The target is the mRNA interferase YafO from Pseudomonadaceae.

Target sequence: MEDFRRYQASMREDLPDYFGYDAEYGSPREIAGCLEHIHLCIPPRKFPKYKKQFDRKCRKGDPENDVALVYTRGLLEPNRFCILGILVPDAHKQSNNNQLMLYLGRLARQFKYDN

Starting nanobody, numbered sequentially along the chain rather than by an antibody scheme: EVQLVESGGGLVQAGDSLRLSCTASGRSLSTAIVAWFRQAPGKEREFVSVIWWSSGNTDYADSVRGRFSISADSAKNTVYLQMNSLKPEDTAVYYCAVRLSTPVRGTGSGNYTNHWGQGTQVTVSS

Structure prediction before any mutation:
């Protein structure tokens, strides 16, 4: 939580070494624009420091190390955030579960409209 | 840099319709999230409707669902709010709000900025 807060407050410049690629989910279409996620290493694992954030990606073929922090931000106040959960293991497979993603999308929309 | 102008408000009677417009200049809205909020006297500003421009996804507050419809016209860089079956409780100043993203090298997201119009008054009499 503290590392996430610092990361966002620094406009993603204060990058913890277990934080990876930070992007939106695009599927299913109904949640496009609602959910953001950060690829994670599980400590004590870390992404190599020489890798830029864009290249710090979890692999599909390694379910135990396929982890995502799912979050959203306010619509009115984009500096207000809500962590919705951590997808582990096999985060890529979990993000293909439409029922799960629609549920997370509903939580995200509620947070966005109130913030 | 970006300027938003709302129009289309006015005084109408319950049951009437109005169409609000929000036109942007200075930047394209093609990757934006565009929302309508409203504020009645003495009340907090509340969410009305939103469109994600790139996907075409829309959503509505429960109090307006089924009565209001949001749409976008990319050729005119404009978002519309069609308001049907208006009620006195819809009386408010309606604001267009836009979330823009600026790409940040090295991420799949961007930095976000919010922009607001000056608002347009809608008054619905009994």
């Amino acid at each position: 939580m503290e590392d996430f807060r610092r990361y966002q407050a620094s406009m993603r410049e204060d990058l913890p070494d277990y934080f990876g690629y930070d992007a939106e989910y695009g599927s299913p279409r109904e949640i496009a624009g609602c959910l953001e996620h950060i690829h994670l290493c599980i400590p004590p694992r870390k992404f190599p420091k020489y890798k830029k954030q864009f290249d710090r990606k979890c692999r599909k073929g390694d379910p135990e190390n396929d982890v995502a922090l799912v979050y959203t931000r306010g619509l009115l106040e984009p500096n207000r955030f809500c962590i919705l959960g951590i997808l582990v293991p096999d985060a890529h497979k979990q993000s293909n579960n439409n029922q799960l993603m629609l549920y997370l999308g509903r939580l995200a929309r509620q947070f966005k409209y109130d913030n | 840099e970006v300027q938003l102008v709302e129009s289309g408000g006015g005084l109408v009677q319950a049951g009437d319709s109005l169409r609000l417009s929000c036109t942007a200049s200075g930047r394209s809205l093609s990757t934006a999230i565009v929302a309508w909020f409203r504020q009645a006297p003495g009340k907090e500003r509340e969410f009305v409707s939103v469109i994600w421009w790139s996907s075409g996804n829309t959503d509505y507050a429960d109090s307006v669902r089924g009565r209001f419809s949001i749409s976008a016209d990319s050729a005119k860089n404009t978002v519309y709010l069609q308001m049907n079956s208006l009620k006195p409780e819809d009386t408010a100043v309606y604001y267009c709000a836009v979330r823009l993203s600026t790409p940040v090298r090295g991420t799949g997201s961007g930095n976000y900025t919010n922009h607001w119009g000056q608002g347009t008054q809608v008054t619905v009499s009994s």

Every structure and outcome here is a computed prediction, and no binding has been measured.

What does D59G do in the nanobody's CDR2? Predicted affinity increases. Asp59 forms a salt bridge with the target's Arg109 and a hydrogen bond to its Tyr113, whereas glycine only grazes them. In exchange, the binder's Thr58 backbone bonds to Arg109, and its Phe47 and Val50 take over from Ile33 against target Leu75. Removing the side chain may let this face settle more snugly. The variant becomes the current lead.

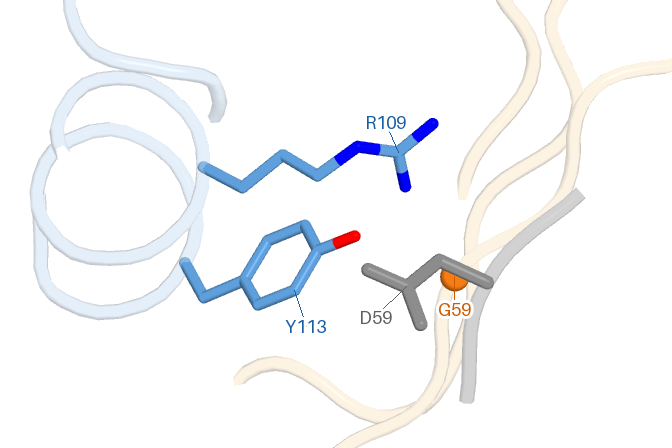
D59G beside target Arg109 and Tyr113, with the old side chain in gray, the new in orange and target residues in blue. These views use one predicted model apiece and draw its polar contacts as dashes; the description keeps to bonds found in a majority of the models.

How does G106Q fare in CDR3? Predicted binding is much weaker. Gly106 makes a backbone-to-backbone hydrogen bond with target Phe54, but the glutamine finds no lasting partner. The pose shifts, and the binder's Trp52 loses its bond to target Gly33. In this setting the loop seems unable to accommodate the side chain, and the edit is dropped.

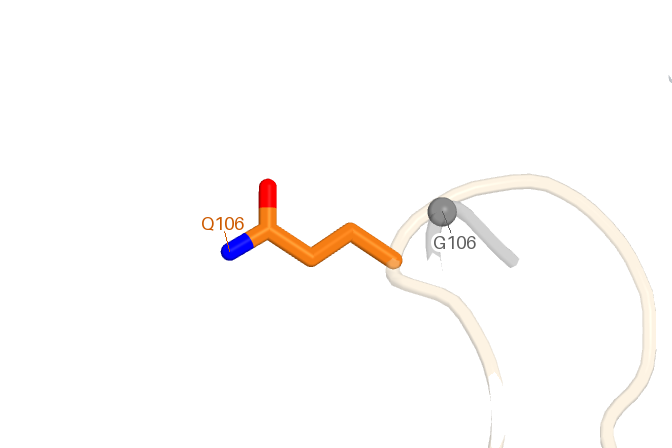
G106Q, with the old binder laid onto the new pose and no target residue near enough to draw.

What about R99L, at the start of CDR3? The calculation favors it. Arg99 hydrogen-bonds to the backbone of target Gly74 and Leu75, but it also holds a positive charge near target Lys112. Leucine gives up those bonds while still resting against the target's Leu75 and Pro78. Relief of charge repulsion at a largely nonpolar patch is a plausible explanation, and R99L joins the current lead.

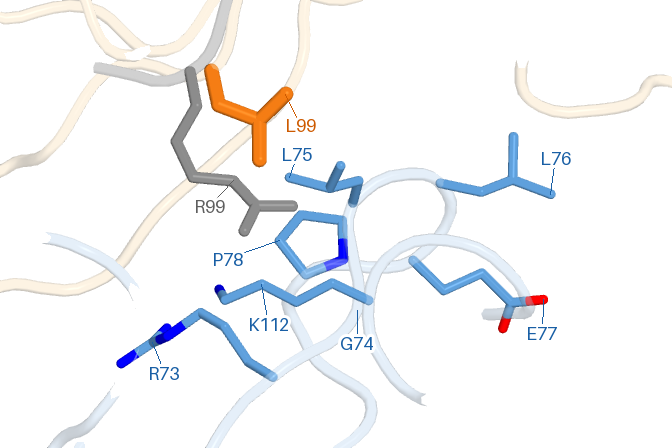
R99L with the target stretch from Arg73 to Pro78 and Lys112.

What happens with G108W, further along CDR3? The predicted effect is strongly negative. The backbone of Gly108 hydrogen-bonds with target Tyr21 and Asp22, and with tryptophan there the complex has no reliable predicted arrangement. Such a close approach between backbones probably leaves no room for a large ring, so Gly108 stays.

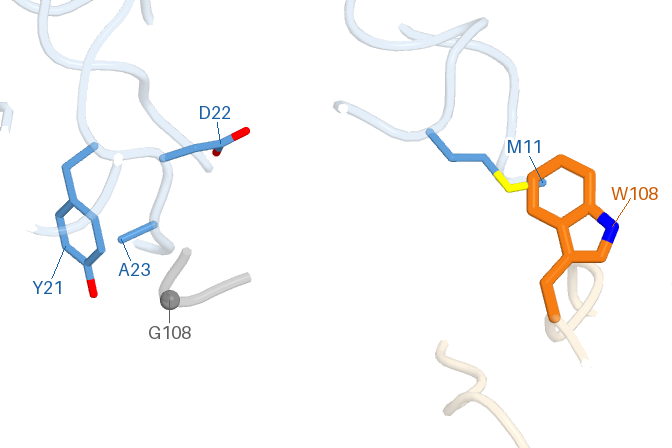
G108W laid onto the earlier pose, near target Met11, Tyr21, Asp22 and Ala23.

How does the interface respond to Y112Q in CDR3? Predicted affinity is lower. Tyr112 hydrogen-bonds to target Glu24 and lies against Arg73 and Pro78. Glutamine keeps the Pro78 contact and reaches the backbone of target Leu75, but lets go of Glu24 and Arg73. A flat ring may cover this surface better than a flexible amide, and the tyrosine is retained.

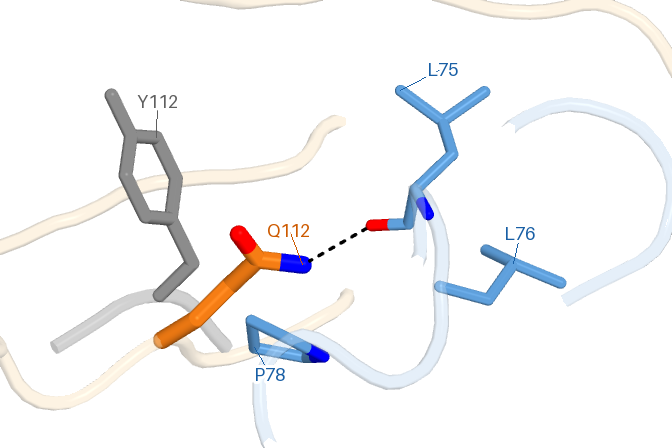
Y112Q near target Leu75, Leu76 and Pro78, with the old binder laid onto the new pose.

What comes of W52M/G106M/N111D, which spans CDR2 and CDR3? The calculation heavily disfavors the set. In the current lead, Trp52 nestles against the target's Gly33, Cys34, Arg109 and Lys112, Gly106 bonds to target Phe54, and Asn111 only skims the surface. The variant cannot be placed with confidence and is discarded. Losing the broad tryptophan ring could be costly, but the edits cannot be judged separately.

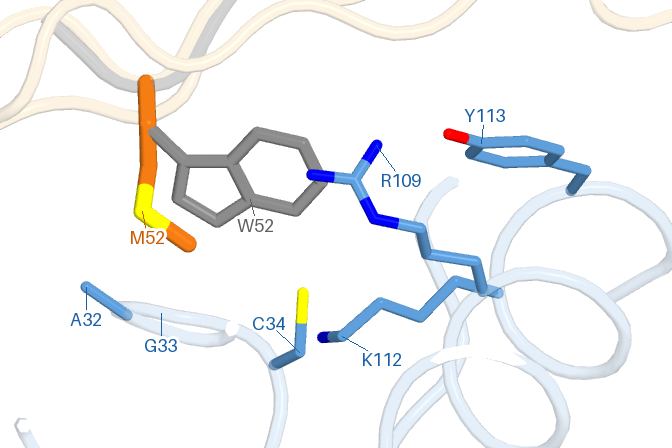
W52M laid onto the earlier pose, among target Ala32, Gly33, Cys34, Arg109, Lys112 and Tyr113.

Where does L99Y leave the design? Predicted affinity is essentially unchanged. Leucine touches target Leu75 and Pro78, while tyrosine keeps Leu75, adds a hydrogen bond to its backbone and loses Pro78. The gain and loss may roughly cancel, and the current lead keeps Leu99.

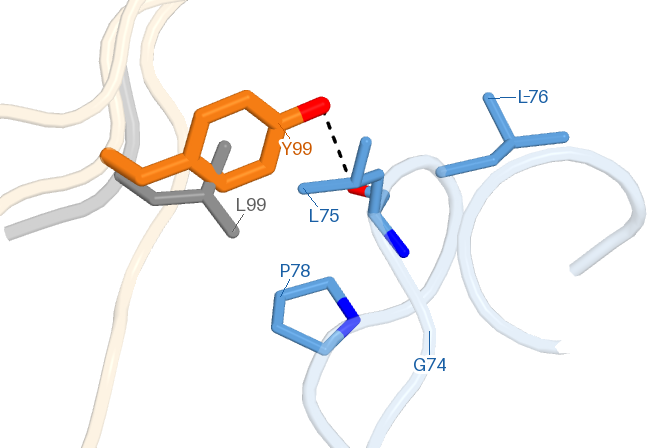
L99Y beside target Gly74, Leu75, Leu76 and Pro78.

What is the effect of S28T/G106Q/N114R, across CDR1 and CDR3? Predicted binding is stronger, and all three edits enter the current lead. Position 28 has no stable contact before or after. Gln106 preserves glycine's backbone pairing with target Phe54, adds a side-chain bond to that backbone, and lies along target Lys52, Gln53 and Phe54. Arg114 retains asparagine's contacts with the target's Leu76 backbone and Pro78, while gaining packing against Leu76 and a salt bridge to Glu77.

G106Q alone was strongly disfavored earlier, so its effect appears to depend on the rest of the binder, which now also carries Leu99. No single edit can take the credit.

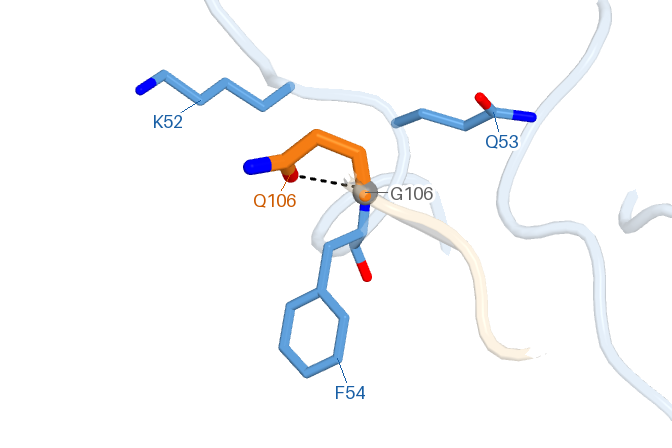
G106Q with target Lys52, Gln53 and Phe54.

What does Q106L do at the same CDR3 site? Predicted affinity decreases sharply. Leucine holds none of glutamine's contacts with target Lys52, Gln53 and Phe54, and the neighboring binder residues Thr107 and Gly108 lose contacts with target Asp22 and Tyr21. Glutamine's amide, which can hydrogen-bond where leucine's side chain cannot, may help pin this stretch of loop. Gln106 stays.

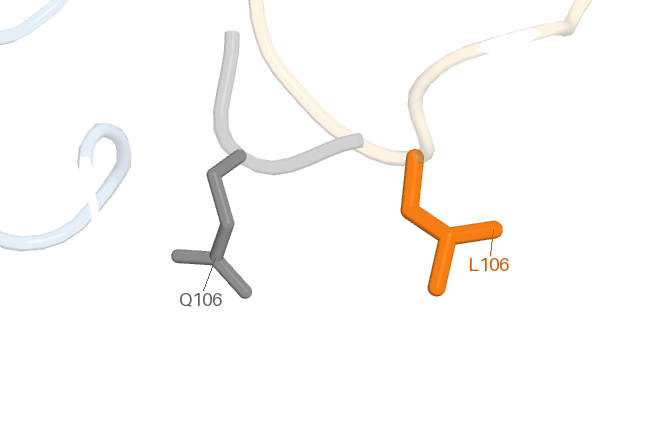
Q106L, with the old binder laid onto the new pose and no target residue within drawing range.

How does L99W compare with the current lead? Its predicted affinity is far lower. Tryptophan keeps leucine's contact with target Leu75 and also reaches Pro78. Elsewhere, however, binder Tyr112 comes off Pro78, Arg114 stops packing against target Leu76, and Asn57 loses its bond to target Ala32. The bulky ring may displace its neighbors, and the edit is not kept.

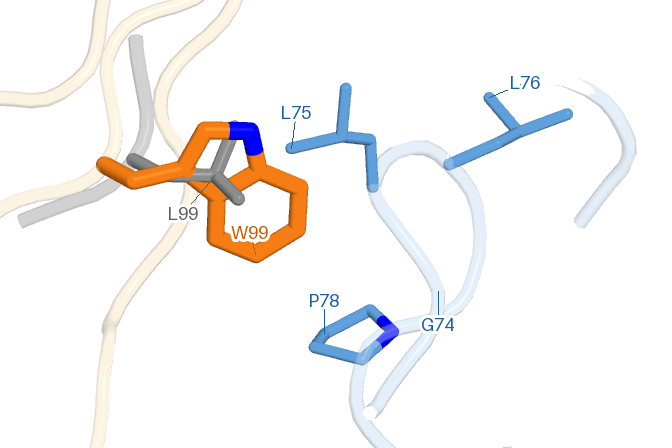
L99W beside target Gly74, Leu75, Leu76 and Pro78.

What follows from S55L/N111Y/Y112H, in CDR2 and CDR3? The predicted effect is large and negative. Leu55 trades serine's backbone bond with target Arg29 for contact with Ala32, and Tyr111 settles on target Met11, which asparagine only brushed. His112 keeps target Arg73 but not Pro78. The binder's Gln106 also slips off target Lys52 and Gln53, so the new nonpolar contacts apparently fail to repay the losses. The current lead stands.

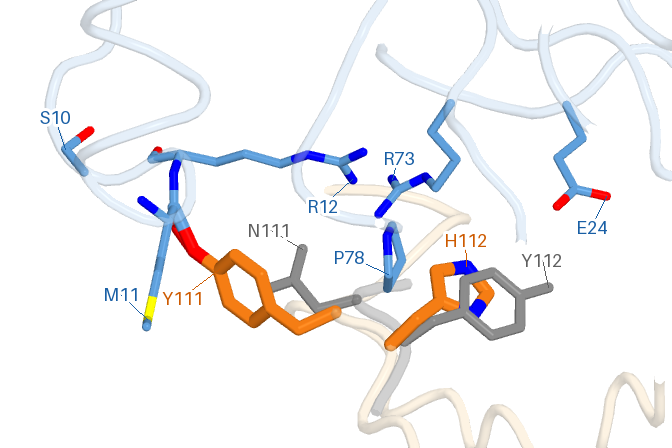
Y112H and N111Y near target Met11, Arg12, Glu24, Arg73 and Pro78.

And what of G56S/S109D/N111D, in the same two loops? Predicted binding is far weaker. Position 56 loses only a faint touch on target Arg29, and Asp111 gains a salt bridge with target Arg73. Ser109, though, hydrogen-bonds to the target's Arg12, Glu36 and Arg73, and aspartate swaps this network for bonds involving backbone, with its charge close to target Glu24. Binder Gln106 also loses part of its hold. Repulsion at 109 may contribute, although the trial does not isolate it, and none of the edits is kept.

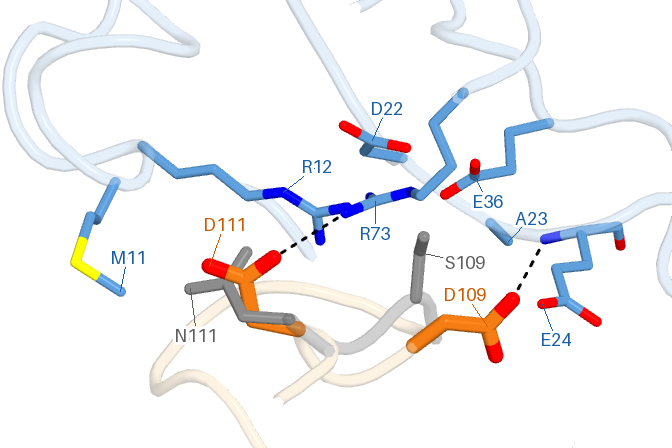
S109D and N111D among target Arg12, Asp22, Ala23, Glu24, Glu36 and Arg73.

How does N111S/Y112S/R114K play out in CDR3? It is strongly disfavored by the calculation. Ser111 loses asparagine's already marginal contact, and Ser112 merely grazes target Arg73 where tyrosine covered both it and Pro78. Lys114 keeps arginine's contacts with target Leu76 and Pro78 but lacks the salt bridge to Glu77, so conserving a charge need not conserve its pairing. The cost may be shared among these losses, and the set is dropped.

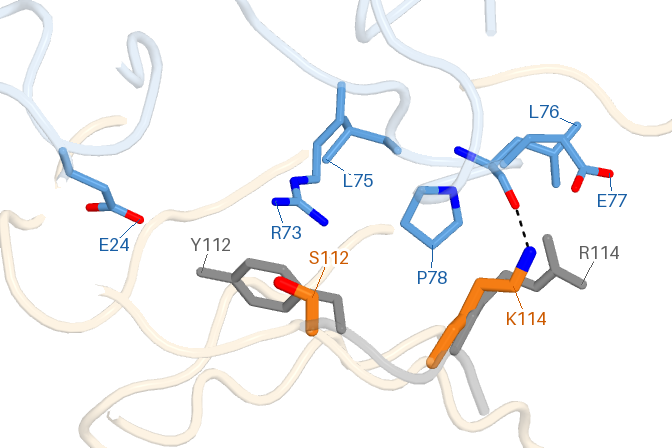
R114K and Y112S with target Glu24, Arg73, Leu75, Leu76, Glu77 and Pro78.

What does S109Q do by itself? Predicted affinity decreases. Glutamine spreads over the target's Arg12, Asp22, Ala23 and Glu36 and still bonds to Glu36, but serine's hydrogen bonds to Arg12 and Arg73 disappear. A short hydroxyl side chain seems to fit this charged cluster better than a longer one, and Ser109 remains.

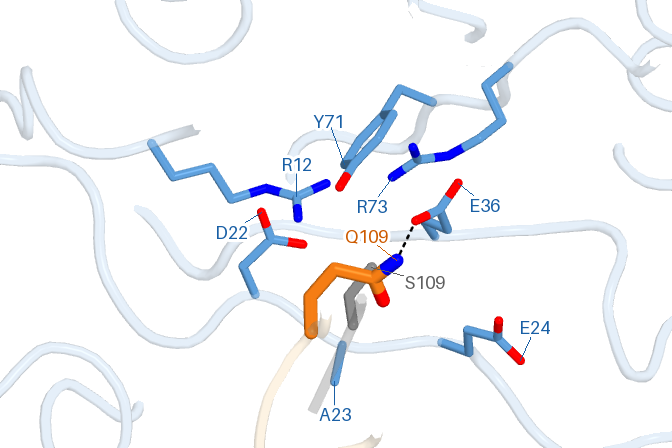
S109Q surrounded by target Arg12, Asp22, Ala23, Glu24, Glu36, Tyr71 and Arg73.

What changes with L99F? Predicted binding is weaker, so Leu99 is retained. Both side chains rest on target Leu75, and the local contacts do not explain the difference. Further away, binder Val104 moves from target Arg12 to Tyr21, Asp22 and Gln53, and binder Gln106 leaves target Lys52, which suggests some rearrangement of CDR3.

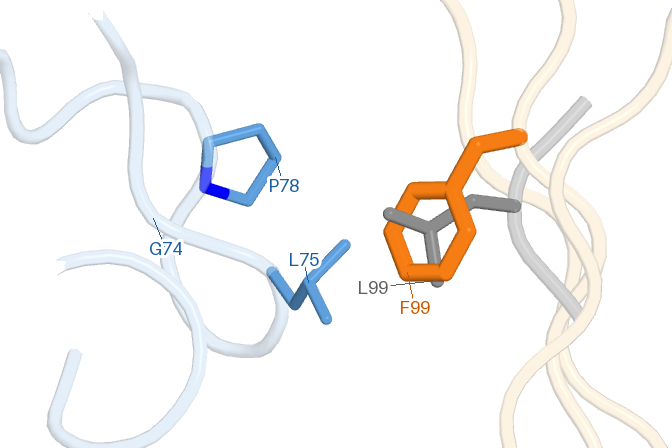
L99F beside target Gly74, Leu75 and Pro78.

The best design overall is S28T/D59G/R99L/G106Q/N114R, with a confidently modelled interface and much higher predicted affinity than the starting nanobody.

Final sequence: EVQLVESGGGLVQAGDSLRLSCTASGRTLSTAIVAWFRQAPGKEREFVSVIWWSSGNTGYADSVRGRFSISADSAKNTVYLQMNSLKPEDTAVYYCAVLLSTPVRQTGSGNYTRHWGQGTQVTVSS

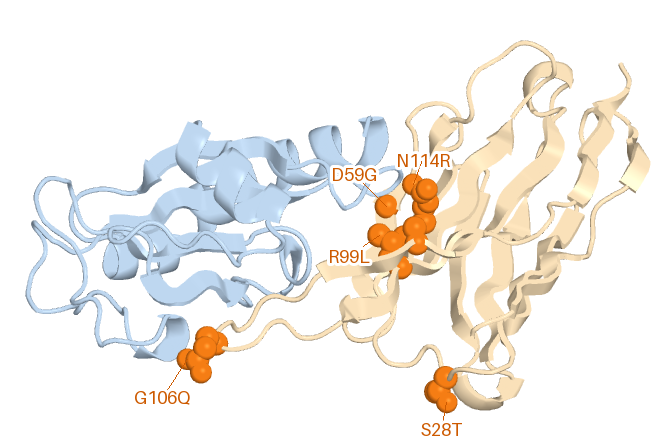
The whole final complex, with the target in pale blue, the binder in pale orange and side chains that differ from the start as orange spheres.

The predictions favor a binder that covers YafO's Leu75, Leu76 and Tyr113 with nonpolar side chains, here Phe37, Phe47, Val50, Leu99 and Trp116. Glycine is preferred to aspartate at binder position 59. At 99, leucine is preferred to arginine, and aromatic rings offer no gain: tyrosine ties in an earlier lead, while phenylalanine and especially tryptophan are disfavored in the later one. In CDR2, Trp52 supplies a broad contact around target Gly33, though it is never tested alone.

Along CDR3, the calculation favors glycine at 108 for backbone pairing with target Asp22, serine at 109 for its hydrogen bonds, and tyrosine at 112 over target Arg73 and Pro78. Gln106 against target Phe54 and Arg114 against target Glu77 are favored as part of a combination. The changes to avoid, by these predictions, are bulk at 108, leucine at 106, a longer or possibly an acidic side chain at 109, and smaller polar replacements for Tyr112.